The binder covered an acidic patch on the nascent polypeptide-associated complex protein, where loops rich in aspartate and glutamate ran beside helices with exposed methionine, isoleucine and alanine. It was a nanobody of 118 residues. All structures and binding effects described here were predicted by computation, and none was measured.

Target sequence: MLGGMNPAKMQGMMKKMGISQTPLNVRRVVFEMDDTNLVINDPQVLKVMMQGQETYQVTGEAEEESSEDFSEDDVSMVKEQTGKSEDEVRSALEETEGDIAEAIMKLKA

Starting nanobody: QVQLVESGGGLVQPGGSLRLSCAASGFVSSIVETNWYRQVPGQGLEWVTSIKKDGRTFYADSVKGRFTVSRDNPKSTVSLQMNSLKPEDTGVYYCMALVYIGKLTEHWGQGTQVTVSS

Residues are numbered sequentially along each chain, without an antibody numbering scheme. At the start, the binder's CDR2 faced the target's loops around Asp69 and Asp99, while CDR1 and CDR3 reached the helical residues Met77, Ile100 and Ala101. Each mutant was made from, and compared with, the best design so far, called the parent.

The first mutant had arginine in place of Lys52, isoleucine in place of Phe58, valine in place of Tyr100 and aspartate in place of Leu104. It came out behind in the prediction, with no reliable binding pose. The binder's Leu104 had rested against the target's Met77 and Gln81, and an acid probably suited that spot poorly, though the four changes could not be separated.

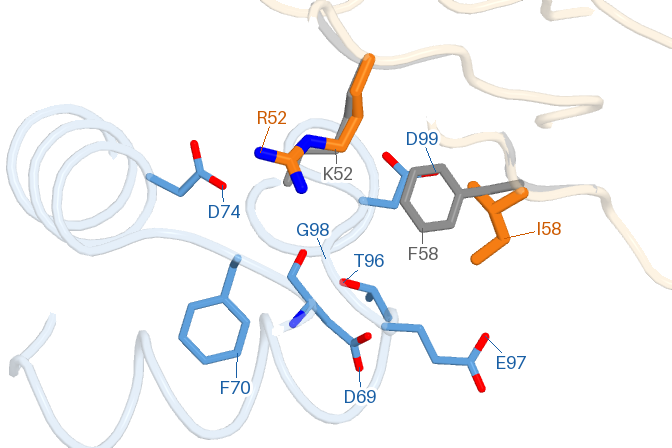
Arginine at 52 and isoleucine at 58, overlaid on the parent's pose near the target's Asp69, Asp74 and Asp99, with old side chains gray, new ones orange and target residues blue. Each close-up shows one of several predicted models, with close polar atoms joined by dashes; the description keeps to bonds found in a majority of the models.

With asparagine in place of Glu33, arginine in place of Lys52 and histidine in place of Arg56, computed binding went down. The mutant could not be placed with confidence. The binder's Arg56 had formed a salt bridge with the target's Asp69, which a shorter, mostly neutral histidine would struggle to keep.

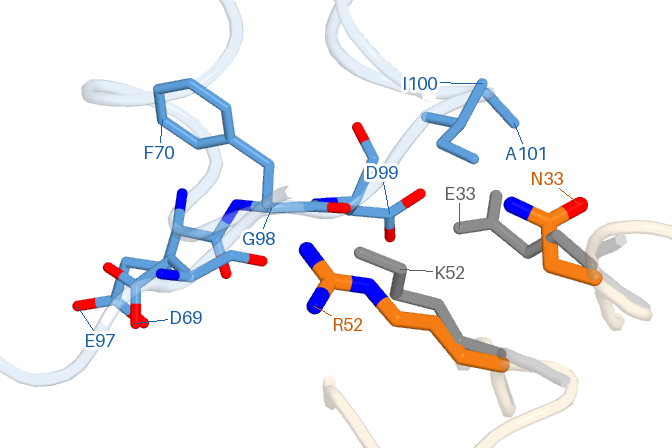
Arginine at 52 and asparagine at 33, overlaid on the parent's pose near the target's Asp69, Asp99 and Ile100.

Alanine in place of Asn35, threonine in place of Lys52, tryptophan in place of Leu98 and glutamine in place of Gly102 gave a mutant inferior by the score. Its pose was uncertain. The binder's Leu98 had sat against the target's Ile100 and Ala101, where tryptophan may have been too bulky, but the charge at 52 was also gone.

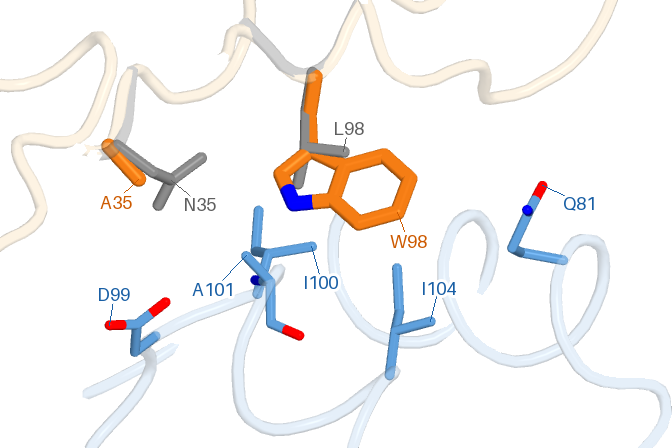
Tryptophan at 98 and alanine at 35, overlaid on the parent's pose near the target's Asp99, Ile100 and Ala101.

The next mutant, with threonine in place of Arg56, tyrosine in place of Phe58 and isoleucine in place of Leu98, came out behind in the prediction. No dependable pose emerged. Two changes were conservative, but threonine could not form a salt bridge with the target's Asp69, one plausible cost.

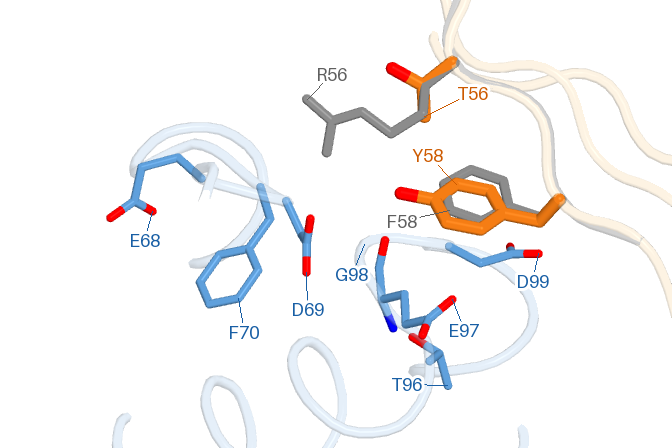
Tyrosine at 58 and threonine at 56, overlaid on the parent's pose near the target's Asp69, Glu97 and Asp99.

Lysine in place of Val32, valine in place of Phe58, valine in place of Leu98 and arginine in place of Leu104 sent computed binding down. The binding mode was left unresolved. The binder's Val32 and Leu104 had both touched the target's Met77, so charged groups there may have spoiled a nonpolar contact, however acidic the wider surface.

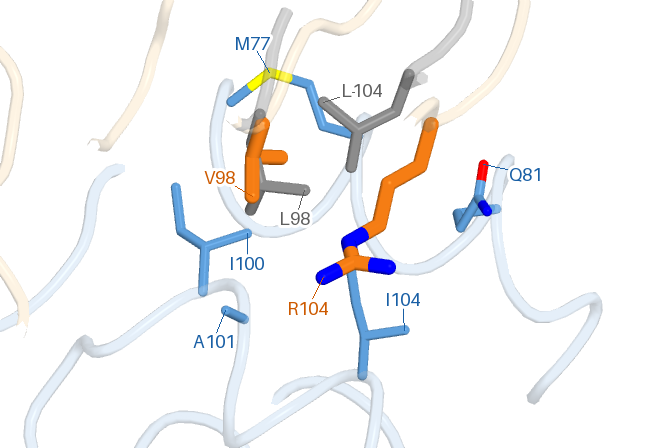
Arginine at 104 and valine at 98, overlaid on the parent's pose near the target's Met77, Gln81 and Ile100.

Leucine in place of Lys52, alone, was inferior by the score. The binder's lysine had formed a salt bridge with the target's Asp74, hydrogen-bonded to the backbone of Asp69 and Gly98, and lain against Ile100. Leucine could offer only the nonpolar part, and no convincing pose remained. This suggested that the lysine's charged tip anchored the binder.

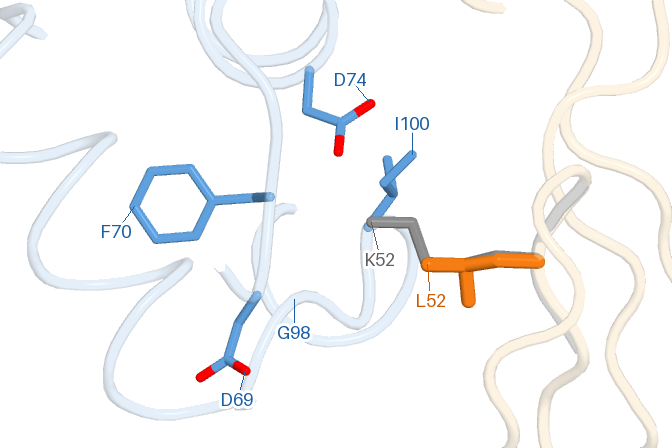
Leucine at 52, overlaid on the parent's pose near the target's Asp69, Asp74, Gly98 and Ile100.

A mutant with tyrosine in place of Asn35, methionine in place of Ser50 and phenylalanine in place of Gly102 came out behind in the prediction. It had no trustworthy pose. Methionine could not replace the serine's hydrogen bond to the target's Asp99, and the rings added bulk where small residues had only grazed the target.

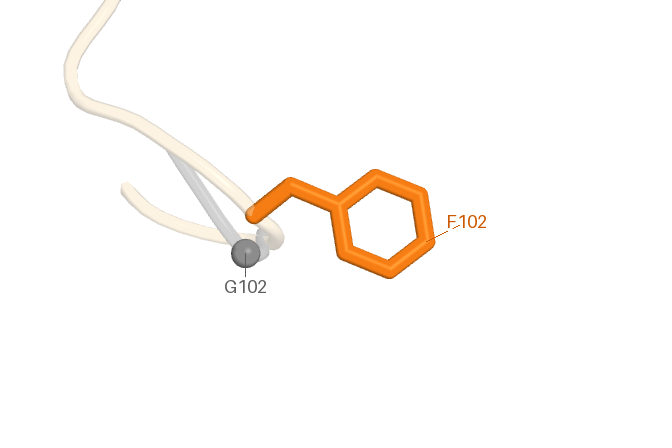
Phenylalanine at 102, overlaid on the parent's pose, with no target residue close enough to draw.

With lysine in place of Arg56, computed binding went up. The lysine kept the salt bridge to the target's Asp69, gave up the arginine's packing and backbone hydrogen bond there, and bonded to the backbone of Glu97 instead. The binder's Tyr37 also lost touch with the target's Met105. Linking the two acidic loops may have outweighed these losses. This mutant became the parent.

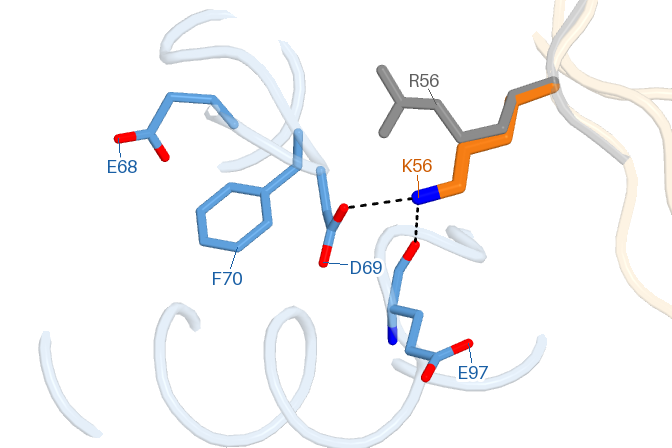
Lysine in place of Arg56, near the target's Glu68, Asp69 and Glu97.

Leucine in place of Val32, phenylalanine in place of Glu33, tyrosine in place of Lys52 and isoleucine in place of Leu98 came out far behind in the prediction. No pose was credible. The binder's Glu33 had hydrogen-bonded to the backbone of the target's Ile100 and Ala101, which a phenyl ring could not do, and losing Lys52 probably added to the damage.

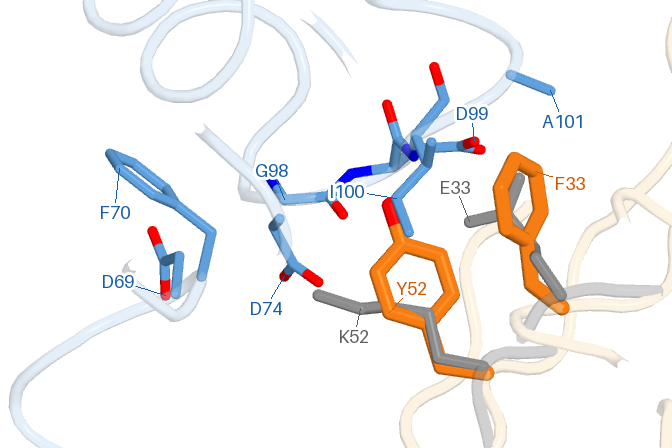
Tyrosine at 52 and phenylalanine at 33, overlaid on the parent's pose near the target's Asp74, Asp99 and Ile100.

Isoleucine in place of Leu104 was inferior by the score. Like leucine, it lay against the target's Met77 and Gln81, and it added contact with the target's Ile104 and a hydrogen bond from its own backbone to Gln81. The contacts did not explain the decline.

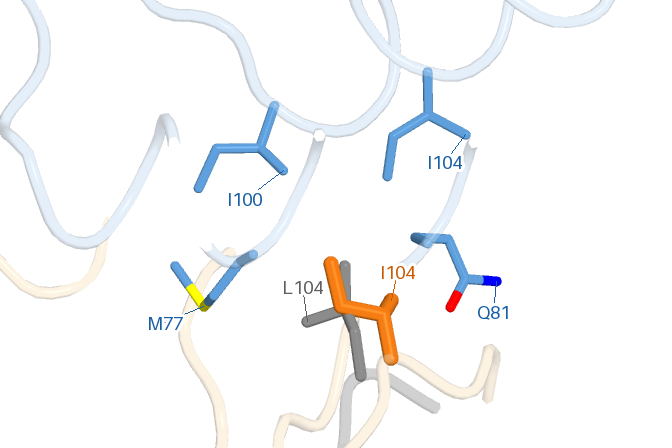
Isoleucine in place of Leu104, near the target's Met77, Gln81 and Ile104.

Threonine in place of Val28 left computed binding about level. Neither residue made lasting contact with the target from this CDR1 position, and the parent was retained.

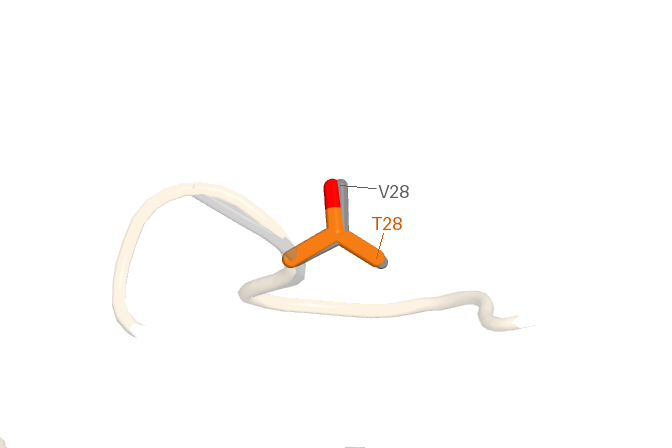
Threonine in place of Val28, with no target residue close enough to draw.

Computed binding went down with glycine in place of Ser50. The hydrogen bond to the target's Asp99 disappeared, as did the packing of the binder's Glu33 on that residue. The binder's Lys56 and Phe58 also let go of the target's Glu97. The small serine had apparently steadied its neighbours against this loop.

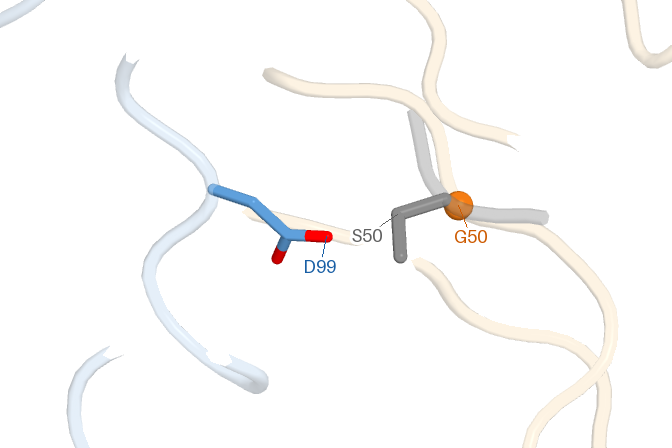
Glycine in place of Ser50, near the target's Asp99.

In CDR3, isoleucine in place of Leu98, tryptophan in place of Tyr100, proline in place of Gly102 and valine in place of Leu104 were together far inferior by the score. The complex had no dependable arrangement. The binder's Tyr100 had touched the target's Met77 and hydrogen-bonded to Glu80, and the changes may have reshaped the whole loop facing that helix.

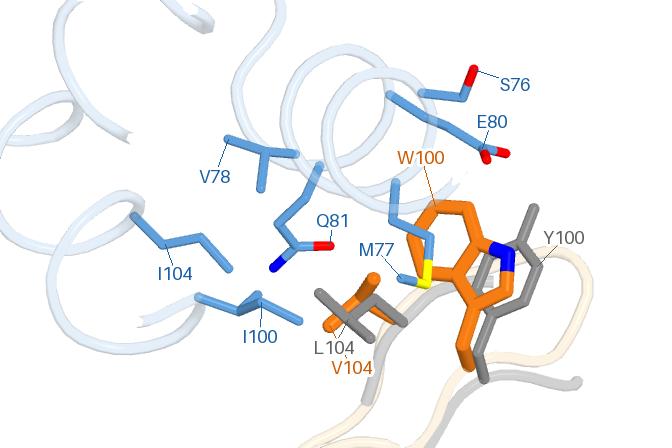
Valine at 104 and tryptophan at 100, overlaid on the parent's pose near the target's Met77, Glu80 and Gln81.

With glycine in place of Ser50, isoleucine in place of Leu98 and proline in place of Tyr100, computed binding went down sharply. Again the pose was uncertain. Glycine had already been costly alone, and proline had no group to offer the target's Glu80, so both ends of the interface were probably weakened.

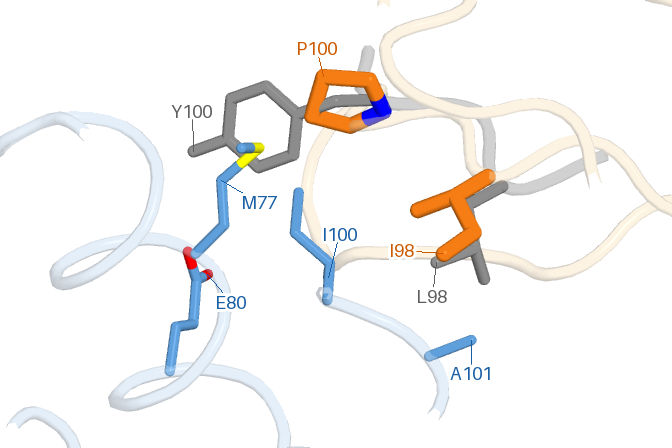
Isoleucine at 98 and proline at 100, near the target's Met77, Glu80, Ile100 and Ala101.

Glutamine in place of Glu33, arginine in place of Ser50 and isoleucine in place of Leu104 came out ahead in the prediction. Glu33 had held a negative charge close to the target's Asp99; glutamine hydrogen-bonded to it instead, keeping the backbone bond to Ile100 but not to Ala101. Arginine formed a salt bridge with Asp99 and bonded to the backbone of Glu97. Isoleucine repeated its earlier contacts.

Elsewhere, the binder's Lys56 left the target's Asp69 and Glu97 for the backbone of Glu68, its Phe58 settled against Asp69, and its Trp47 parted from Glu102. Since the isoleucine had lost ground alone, better charge matching around Asp99 was the likely source of the gain, though neither change there was tested singly. All three were carried forward.

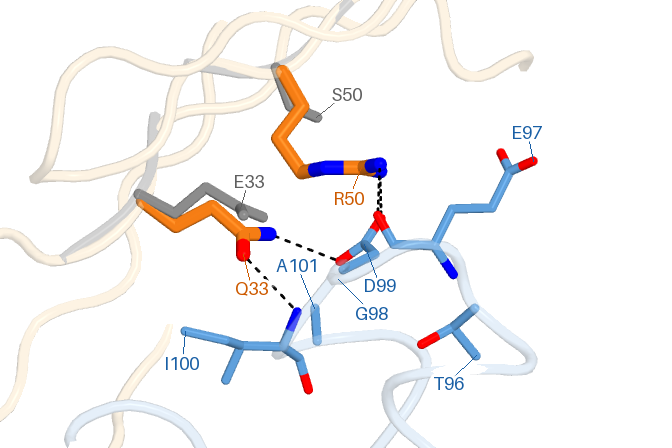
Glutamine at 33 and arginine at 50 near the target's Glu97, Asp99 and Ile100, with the old binder overlaid on the new pose.

Asparagine in place of Phe58 was inferior by the score. The ring had rested on the target's Asp69, whereas asparagine only brushed Asp69 and Glu97. A new bond from the binder's Arg50 to the backbone of the target's Thr96 apparently did not compensate.

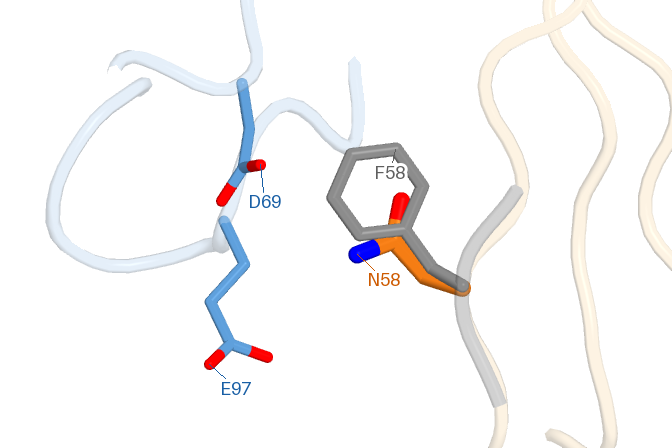
Asparagine in place of Phe58, near the target's Asp69 and Glu97.

A mutant with lysine in place of Gln33, isoleucine in place of Phe58 and tryptophan in place of Tyr100 came out far behind in the prediction. It yielded no reliable pose. Lysine might have seemed a match for the target's Asp99, but it could have crowded the binder's Arg50 and Lys52 with like charge. The other changes may have mattered as much.

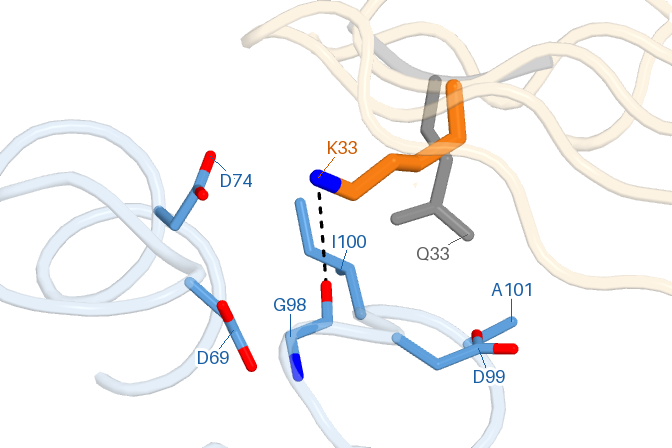
Lysine in place of Gln33, near the target's Asp74, Asp99 and Ile100.

With glycine in place of Lys53, tyrosine in place of Asp54, asparagine in place of Phe58 and lysine in place of Tyr100, computed binding went up. The binder's Asp54 had made no stable contact, but tyrosine lay against the target's Ser71 and Asp74, hydrogen-bonding to the backbone of the former and to the latter. Lysine at 100 kept the contact with the target's Met77 and turned the hydrogen bond with Glu80 into a salt bridge.

Asparagine, unhelpful alone, now hydrogen-bonded to the target's Asp69. Position 53 stayed out of contact, and the binder's Lys56 lost its bond to the target's Glu68. The tyrosine and the new salt bridge were plausible contributors, but neither was isolated. All four changes were kept.

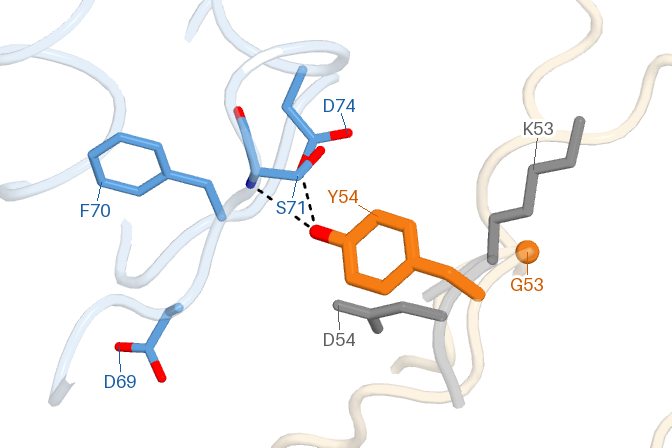
Tyrosine at 54 and glycine at 53, near the target's Asp69, Ser71 and Asp74.

That mutant was the best overall, far ahead of the starting design in the prediction, although its interface was modelled with only moderate confidence. It differed from the start at Gln33, Arg50, Gly53, Tyr54, Lys56, Asn58, Lys100 and Ile104.

Final nanobody: QVQLVESGGGLVQPGGSLRLSCAASGFVSSIVQTNWYRQVPGQGLEWVTRIKGYGKTNYADSVKGRFTVSRDNPKSTVSLQMNSLKPEDTGVYYCMALVKIGKITEHWGQGTQVTVSS

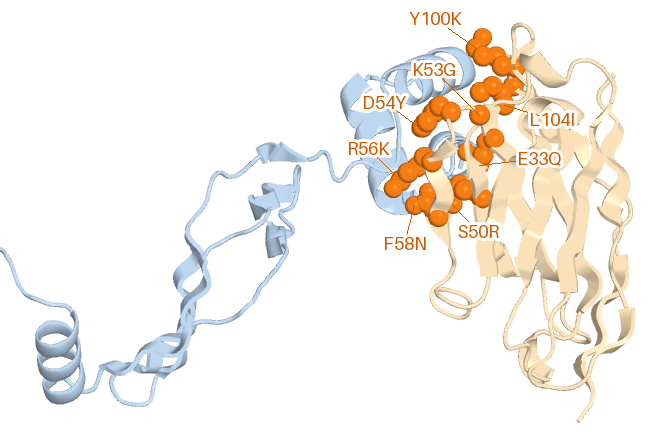
The final complex, with the target pale blue, the binder pale orange and side chains that differ from the start as orange spheres.

The predictions favored a binder that met this target's acids with well-placed positive charges: Lys52 at Asp74, Arg50 at Asp99 and Lys100 at Glu80. Lys52 had the most direct support, and no mutant lacking it kept a reliable pose, even with arginine there. Neutral hydrogen-bonding side chains filled in around them, with the binder's Gln33 and Asn35 at Asp99, Tyr54 at Ser71 and Asp74, and Asn58 at Asp69, the last favored only alongside other changes. Lysine beat arginine at 56, although it ended with no steady contact.

On the helices, the predictions favored medium-sized nonpolar residues: the binder's Val32 and Ile104 against the target's Met77, and its Leu98 against Ile100 and Ala101. They argued against removing the charge at 52 or the hydrogen-bonding side chain at 50. Less firmly, because the changes came in groups, they argued against an acid beside the target's Asp99, charges at binder positions 32 and 104, and any replacement of Leu98.